# Designing a nanobody against a DUF4890 domain-containing protein from Adhaeribacter

Target sequence: MKNLIFTFALILALTSGSAFAQSGNLDSRVANTTREMSAQLGLNESEYIKLKALNRERFSKAAQITSMYSNDVAMREMKLNELQNSFETELRAFLNPKQLESYAAYKESNASFTAFSDEEKK

Starting nanobody, numbered sequentially along the chain: QVQLQESGGGLVQPGGSLRLSCAASGLISNYYLMSWYRQAPGKERELVATTYIPTDSTQYADSVKGRFTISRDNAKNTVSLQMNSLKPEDTAVYYCNLVEFLPGKPLRYWGQGTQVTVSS

Modelled complex:
Amino acid sequence: MKNLIFTFALILALTSGSAFAQSGNLDSRVANTTREMSAQLGLNESEYIKLKALNRERFSKAAQITSMYSNDVAMREMKLNELQNSFETELRAFLNPKQLESYAAYKESNASFTAFSDEEKK
Amino acid sequence: QVQLQESGGGLVQPGGSLRLSCAASGLISNYYLMSWYRQAPGKERELVATTYIPTDSTQYADSVKGRFTISRDNAKNTVSLQMNSLKPEDTAVYYCNLVEFLPGKPLRYWGQGTQVTVSS
Repeated sequence: MKNLIFTFALILALTSGSAFAQSGNLDSRVANTTREMSAQLGLNESEYIKLKALNRERFSKAAQITSMYSNDVAMREMKLNELQNSFETELRAFLNPKQLESYAAYKESNASFTAFSDEEKK
Repeated sequence: QVQLQESGGGLVQPGGSLRLSCAASGLISNYYLMSWYRQAPGKERELVATTYIPTDSTQYADSVKGRFTISRDNAKNTVSLQMNSLKPEDTAVYYCNLVEFLPGKPLRYWGQGTQVTVSS
């Protein structure tokens, strides 16, 4: 644990501004998507908090997958599908049956309801 | 392709009971929702009771709570609706509905319906 390490740690903390900008964009997408889904599903406070956490996790993982497999479309699509299926399984686990019915009906009319990006919503 | 077979409808006096049954075949997912809907003459179709198969969690319309019970029968992929203390306003065609959760869009299936008539 030497002086150079402490100086580096302070510089990394000061450069976190770029991470805040990226986190702010992620935070906005998470908040907007969670509000839309909550309105369609009729979530209570506890369920909203769970969904918000799930949405943050899936958007973060989708960005990682897109970056990691930027040169391999087939692997990227397979990993994003796996992520989507995992997310939907976790979501269904805390919804009651009436909320599950709403979820199903909304997905039938809006295929992009759980999409990872605005481009996929089109 | 999922197919639904309903049974158990009929004519009953007020205060009586009926048990509806719905058997599903052709399912490939362990994640599905089975529901009973009803439609009275001149009214829109309404959800009566629903159950989610992985958890057996249930919900009911307010108008039937305490009188109707949805349950899974011993036979796999079969649900029943026990209808007690029946009232004339319960008269309707009752439809079994199944939503199968697969990768991608969910798939929805309807039964042909069974008539329930509550009359003296």

All structures and binding effects described here are computed predictions, and none has been measured.

## The loops around target Arg92 and Leu100

Round 1 changes nanobody Tyr31 to Asn in CDR1 and Lys105 to Gly in CDR3. The tyrosine rests on target Thr89, while the lysine only grazes target Lys107 and Glu108. Predicted binding is essentially unchanged. Asn31 brushes target Arg92 and Gly105 skims target Glu88 and Lys107, suggesting that neither original side chain is essential. The starting design remains the running best.

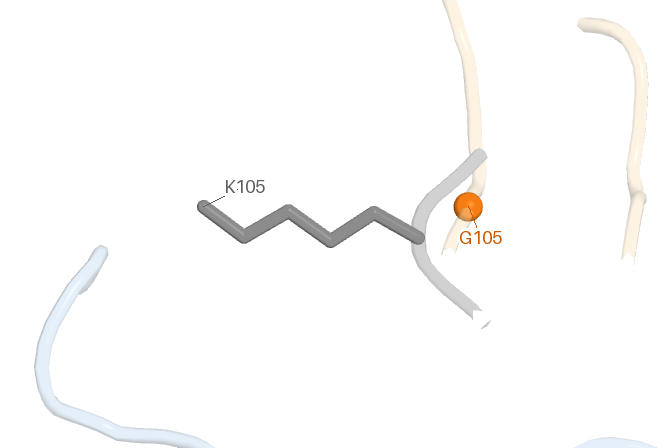
Lys105 to Gly, with the old binder overlaid on the new pose, the old side chain gray and the new orange; target residues, blue in other close-ups, are too distant to appear. These views use one predicted model apiece and draw its polar contacts as dashes; the discussion ignores those that don't recur across predictions.

Round 2 mutates CDR2 Tyr52 to Lys and Thr58 to Glu. Tyr52 lies against target Arg92 and Leu100 and hydrogen bonds to the arginine; Thr58 scarcely reaches target Pro97. The modelled interaction gets far weaker, with no reliable binding pose. Charge repulsion between lysine and target Arg92 is plausible, although either mutation could be responsible.

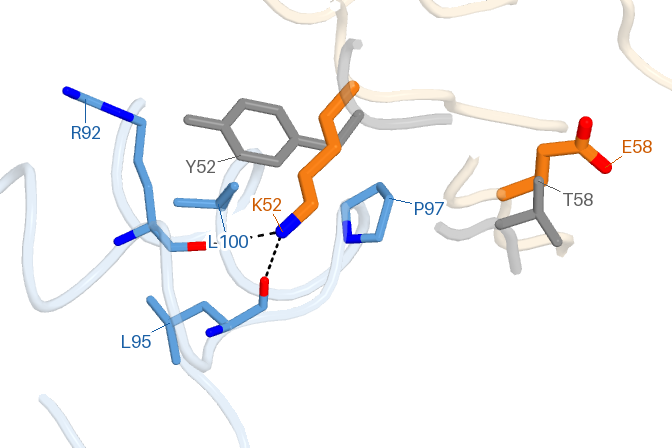
Tyr52 to Lys and Thr58 to Glu, with target Arg92, Pro97 and Leu100.

Round 3 pairs nanobody Thr58 to Gly, at the fringe of target Pro97, with Phe101 to Tyr. This CDR3 phenylalanine nestles among target Arg92, Leu100, Tyr103 and Ala104. The variant is predicted to bind much more weakly and cannot be placed with confidence. The added hydroxyl may suit this largely nonpolar patch poorly, or glycine may loosen CDR2.

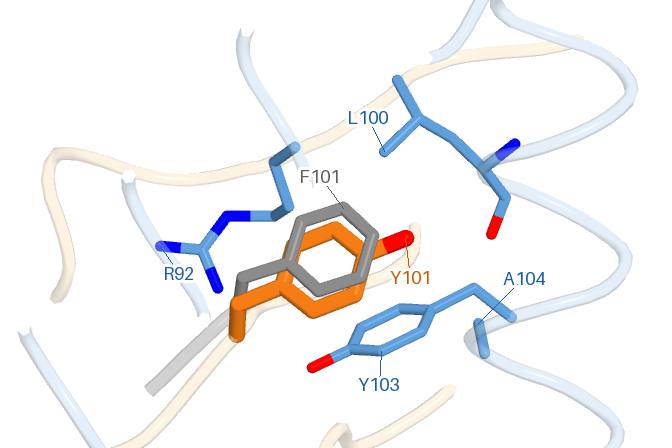
Phe101 to Tyr, overlaid on the earlier pose beside target Arg92, Leu100, Tyr103 and Ala104.

In round 4, nanobody Phe101 to Gln alters the same contact, and Thr50 to Ile replaces a CDR2 residue touching target Pro97. Predicted binding is far weaker and the pose uncertain. A polar amide probably cannot replace the ring's packing, though the larger isoleucine could also interfere.

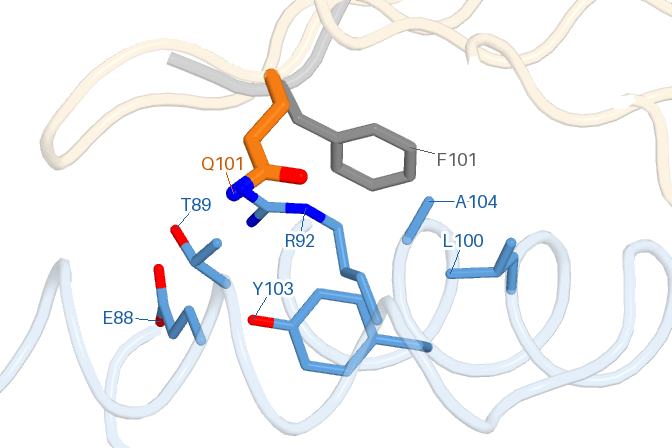
Phe101 to Gln, overlaid on the earlier pose near target Arg92, Leu100, Tyr103 and Ala104.

Round 5 makes Leu33 to Phe in CDR1 and Tyr52 to Gly in CDR2. The leucine contacts target Pro97, Leu100 and Glu101, and the tyrosine covers target Arg92 and Leu100. The modelled interaction weakens sharply, leaving no dependable contacts to inspect. The pair may crowd one spot while emptying its neighbour.

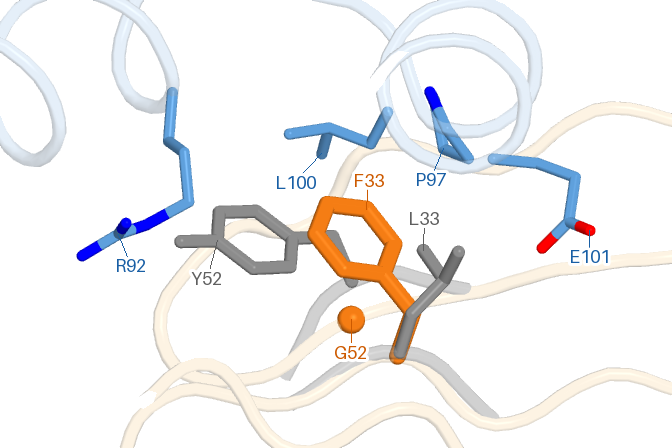
Leu33 to Phe and Tyr52 to Gly, overlaid on the earlier pose with target Arg92, Pro97, Leu100 and Glu101.

Round 6, still built on the starting nanobody, tries Tyr31 to Phe and, in CDR3, Pro103 to Val. The old residues touch target Thr89 and Asn85, respectively. The variant is predicted to bind about as well as before. Phe31 leans on target Arg92, and Val103 reaches target Asn81 as well as Asn85. Nonpolar contact with these polar residues apparently adds little, and neither mutation is kept.

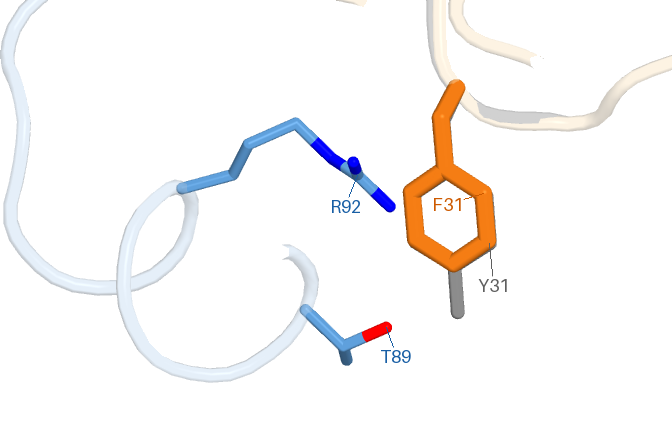
Tyr31 to Phe, with target Thr89 and Arg92.

## Along the target helix from Pro97 to Glu108

Round 7 combines Gln59 to Leu in CDR2 with Arg108 to Lys in CDR3. The glutamine lies along target Asn96, Pro97 and Lys98, hydrogen bonding to the Lys98 backbone. The arginine forms salt bridges with target Glu101 and Glu108. Much weaker binding is predicted, without a settled pose. Either change could explain this: leucine's side chain cannot hydrogen bond, and lysine keeps the charge but lacks arginine's broad, branched tip.

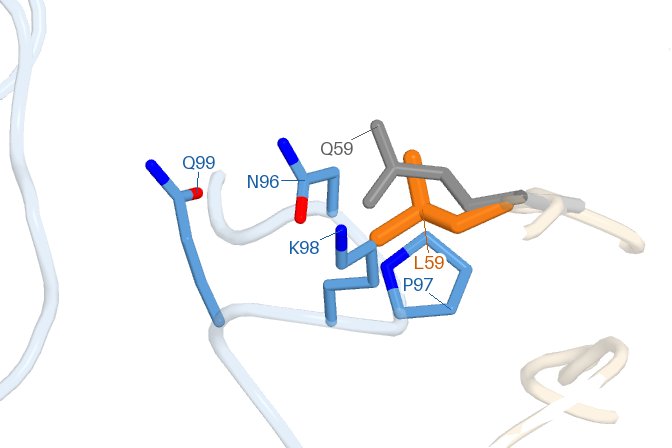
Gln59 to Leu, overlaid on the earlier pose beside target Asn96, Pro97 and Lys98.

Round 8 changes only nanobody Phe101 to Pro, replacing the ring that meets target Arg92, Leu100, Tyr103 and Ala104. The modelled interaction becomes far weaker and its geometry unclear. Proline probably leaves the patch uncovered and may also distort CDR3.

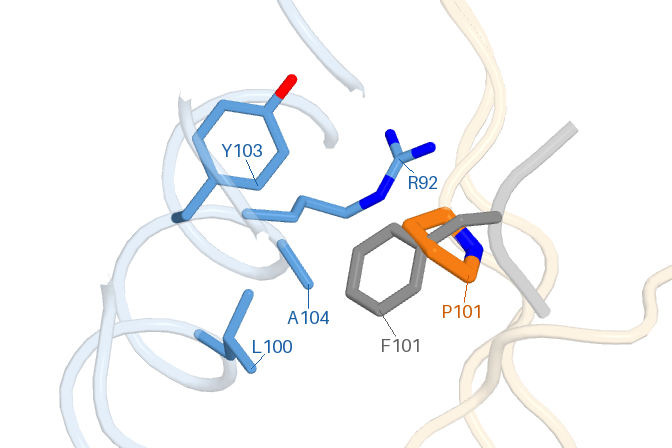
Phe101 to Pro, overlaid on the earlier pose with target Arg92, Leu100, Tyr103 and Ala104.

Round 9 tests nanobody Leu33 to Arg, where leucine sits against target Pro97, Leu100 and Glu101. This variant is predicted to bind far more weakly, and no trustworthy pose emerges. Despite the nearby glutamate, the site seems to favor a compact hydrophobic group over a long, charged one.

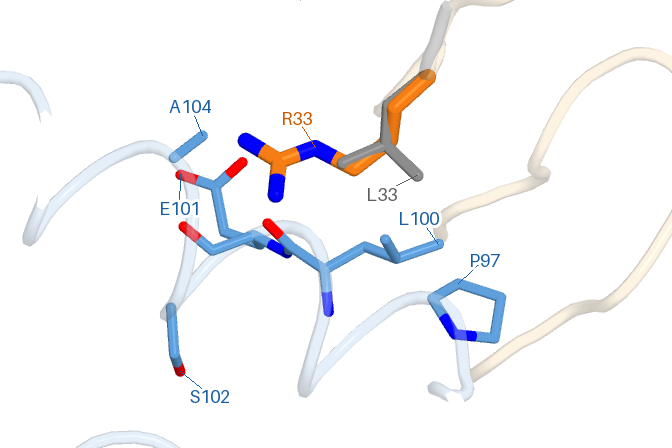
Leu33 to Arg, overlaid on the earlier pose near target Pro97, Leu100 and Glu101.

Round 10 introduces Ser57 to Ile in CDR2 and Pro106 to Val in CDR3. The serine touches target Pro97, and the proline target Ala104 and Lys107. The modelled interaction gets stronger, making this the running best. Both new residues keep the same partners, so the contacts alone do not explain the gain. Branched hydrophobic side chains may fit the helix more closely, or removing proline may relax the loop.

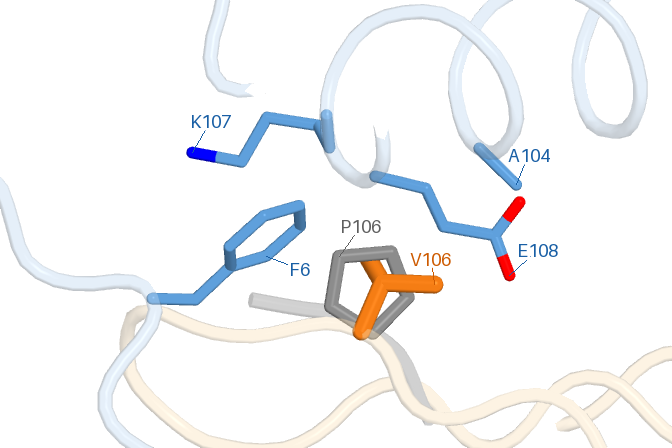
Pro106 to Val, with the old binder overlaid on the new pose beside target Ala104, Lys107 and Glu108.

Round 11 mutates nanobody Arg108 to His, at the salt bridges to target Glu101 and Glu108. Predicted binding weakens greatly, and the placement becomes unreliable. Histidine is shorter and mostly uncharged at neutral pH, so it probably cannot engage both carboxylates.

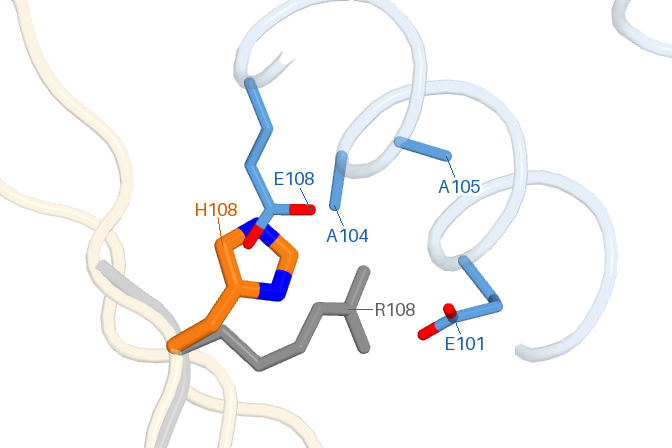
Arg108 to His, overlaid on the earlier pose with target Glu101 and Glu108.

Round 12 makes Ile28 to Thr in CDR1 and Ile57 to Ser in CDR2. Ile28 has no lasting target contact, while Ile57 rests on target Pro97. The modelled interaction holds steady, and the running best keeps both isoleucines. Thr28 also lacks a steady partner, and Ser57 still meets the proline. This hints that nanobody Val106 mattered more in round 10, although the accompanying mutation prevents a clean separation.

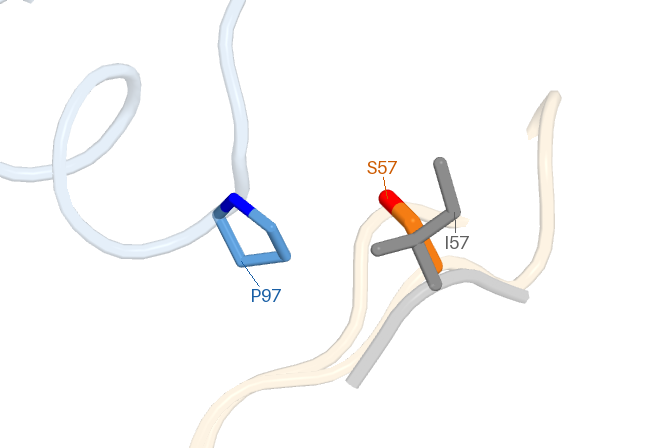
Ile57 to Ser, with target Pro97.

## The rim and centre of the interface

Round 13 changes nanobody Tyr31 to Leu and Glu100 to Leu. In the running best, Tyr31 lies against target Arg92, while Glu100 in CDR3 has no consistent partner. The variant is predicted to bind more tightly, and both mutations are carried forward. Leu31 only grazes the arginine, and nanobody Leu100 makes no steady target contact, so direct contacts offer no explanation. A change in loop shape or charge may contribute.

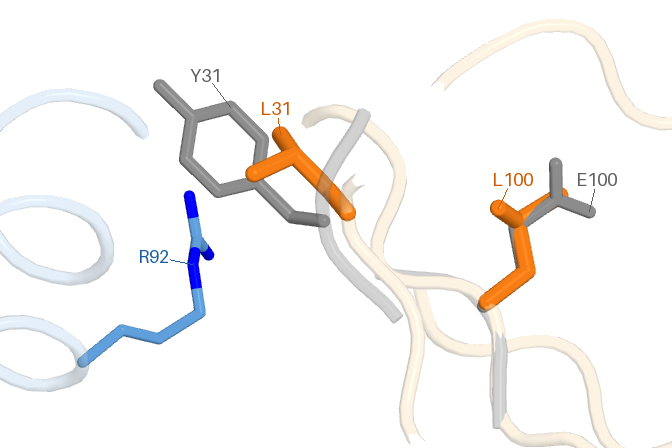
Tyr31 to Leu and Glu100 to Leu, with target Arg92.

Round 14 tries Gln59 to Tyr in CDR2 and Val99 to Met in CDR3. Gln59 contacts target Asn96 through Lys98, including the backbone hydrogen bond, and Val99 touches target Ala104. The modelled interaction is much weaker, with no well-defined pose. Both replacements are larger, so crowding or loss of the hydrogen bond could be the cause.

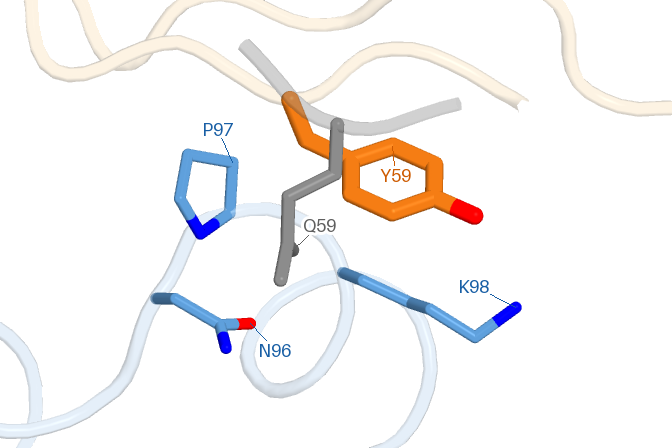
Gln59 to Tyr, with target Asn96, Pro97 and Lys98.

Round 15 tests nanobody Tyr52 to Ser alone; in the running best, the ring rests on target Leu100. Far weaker binding is predicted, and the new contacts cannot be assigned. Serine retains a hydroxyl but little reach, suggesting that the ring's bulk matters, consistent with rounds 2 and 5.

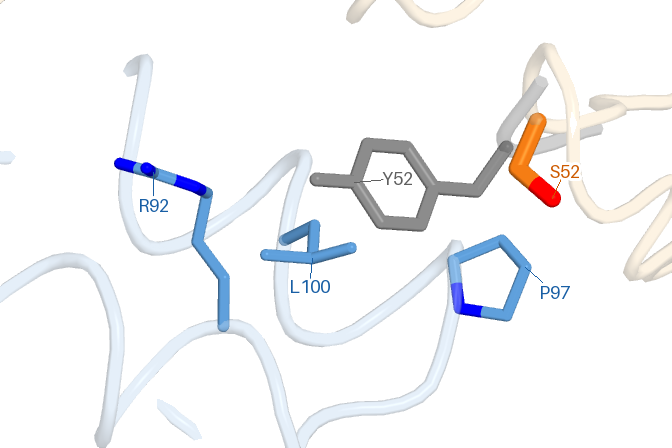
Tyr52 to Ser, overlaid on the earlier pose beside target Arg92, Pro97 and Leu100.

Round 16 pairs nanobody Leu33 to Met with Arg108 to Ile. The leucine meets target Pro97, Leu100 and Glu101, and the arginine bridges target Glu101 and Glu108. The pair is predicted to bind much more weakly, in a doubtful orientation. Losing the salt bridges is a likely cause, while methionine's own effect remains unknown.

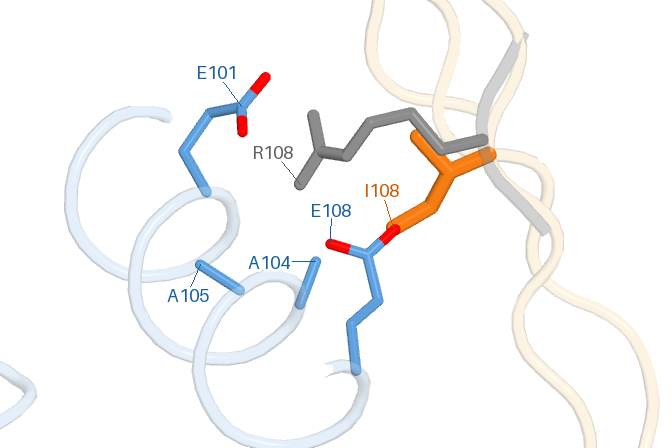
Arg108 to Ile, overlaid on the earlier pose with target Glu101 and Glu108.

## The CDR3 loop

Round 17 makes nanobody Phe101 to Glu and Val106 to Phe. Phe101 contacts target Arg92, Leu100 and Ala104, and Val106 contacts target Ala104 and Lys107. The modelled interaction weakens steeply, and no convincing pose remains. Burying a carboxylate may be costly even near an arginine, and the new ring may be too large for valine's place.

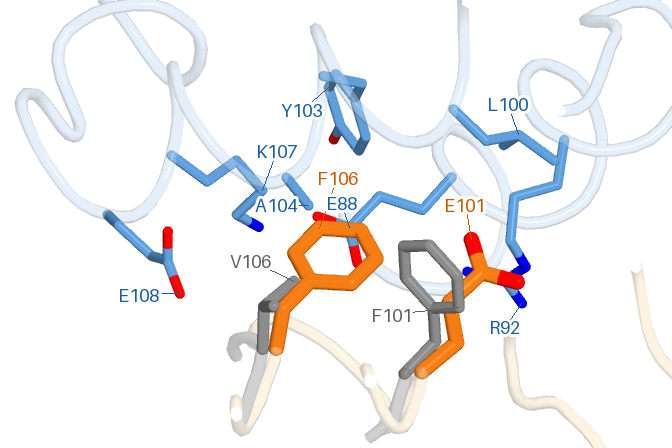
Phe101 to Glu and Val106 to Phe, overlaid on the earlier pose near target Arg92, Leu100, Ala104 and Lys107.

Round 18 changes nanobody Pro103 to Thr, where proline only skims target Asn85. The variant is predicted to bind more tightly and becomes the running best. Thr103 settles against target Gln84 and Asn85 and hydrogen bonds to the latter. Its hydroxyl probably suits this polar patch: the similarly shaped valine brought no gain in round 6, albeit in a different background.

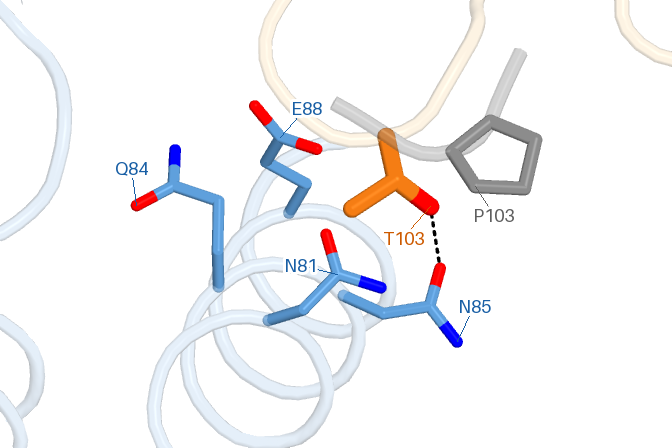
Pro103 to Thr, with target Asn81, Gln84, Asn85 and Glu88.

## The interface as a whole

The best design comes from round 18 and carries Tyr31 to Leu, Ser57 to Ile, Glu100 to Leu, Pro103 to Thr and Pro106 to Val. It is predicted to bind far more tightly than the starting nanobody, with a confidently modelled interface.

Final sequence: QVQLQESGGGLVQPGGSLRLSCAASGLISNLYLMSWYRQAPGKERELVATTYIPTDITQYADSVKGRFTISRDNAKNTVSLQMNSLKPEDTAVYYCNLVLFLTGKVLRYWGQGTQVTVSS

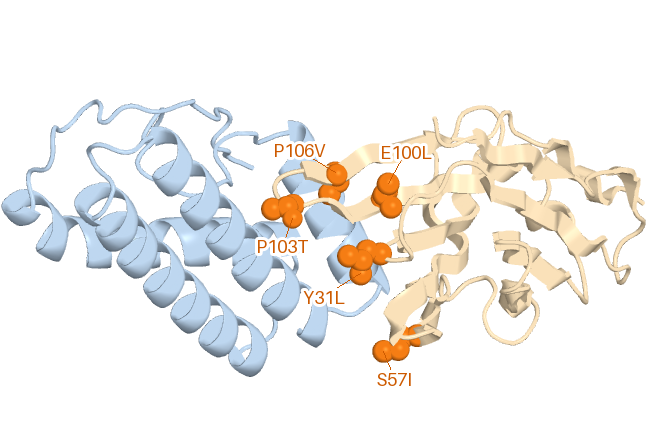
The final complex, with the target pale blue, the nanobody pale orange and the mutated side chains as orange spheres.

The predictions favor a hydrophobic centre in which nanobody Leu33, Tyr52 and Phe101 surround target Leu100, with both rings also against target Arg92. They also favor arginine at nanobody position 108, bridging target Glu101 and Glu108. Nanobody Thr50, Gln59 and Val99 seem worth preserving, though each was changed only alongside another residue. Untested hydrogen bonds link nanobody Tyr37 to target Glu101, and the backbones of nanobody Tyr60 and Gly104 to target Lys98 and Glu88, respectively.

Predicted gains lie around this centre: a small hydrogen-bonding residue at nanobody position 103, probably a compact hydrophobic one at 106, and leucines at 31 and 100 taken together. The predictions argue against removing the rings at 52 and 101, putting a charge into the hydrophobic centre, or giving up the arginine's salt bridges.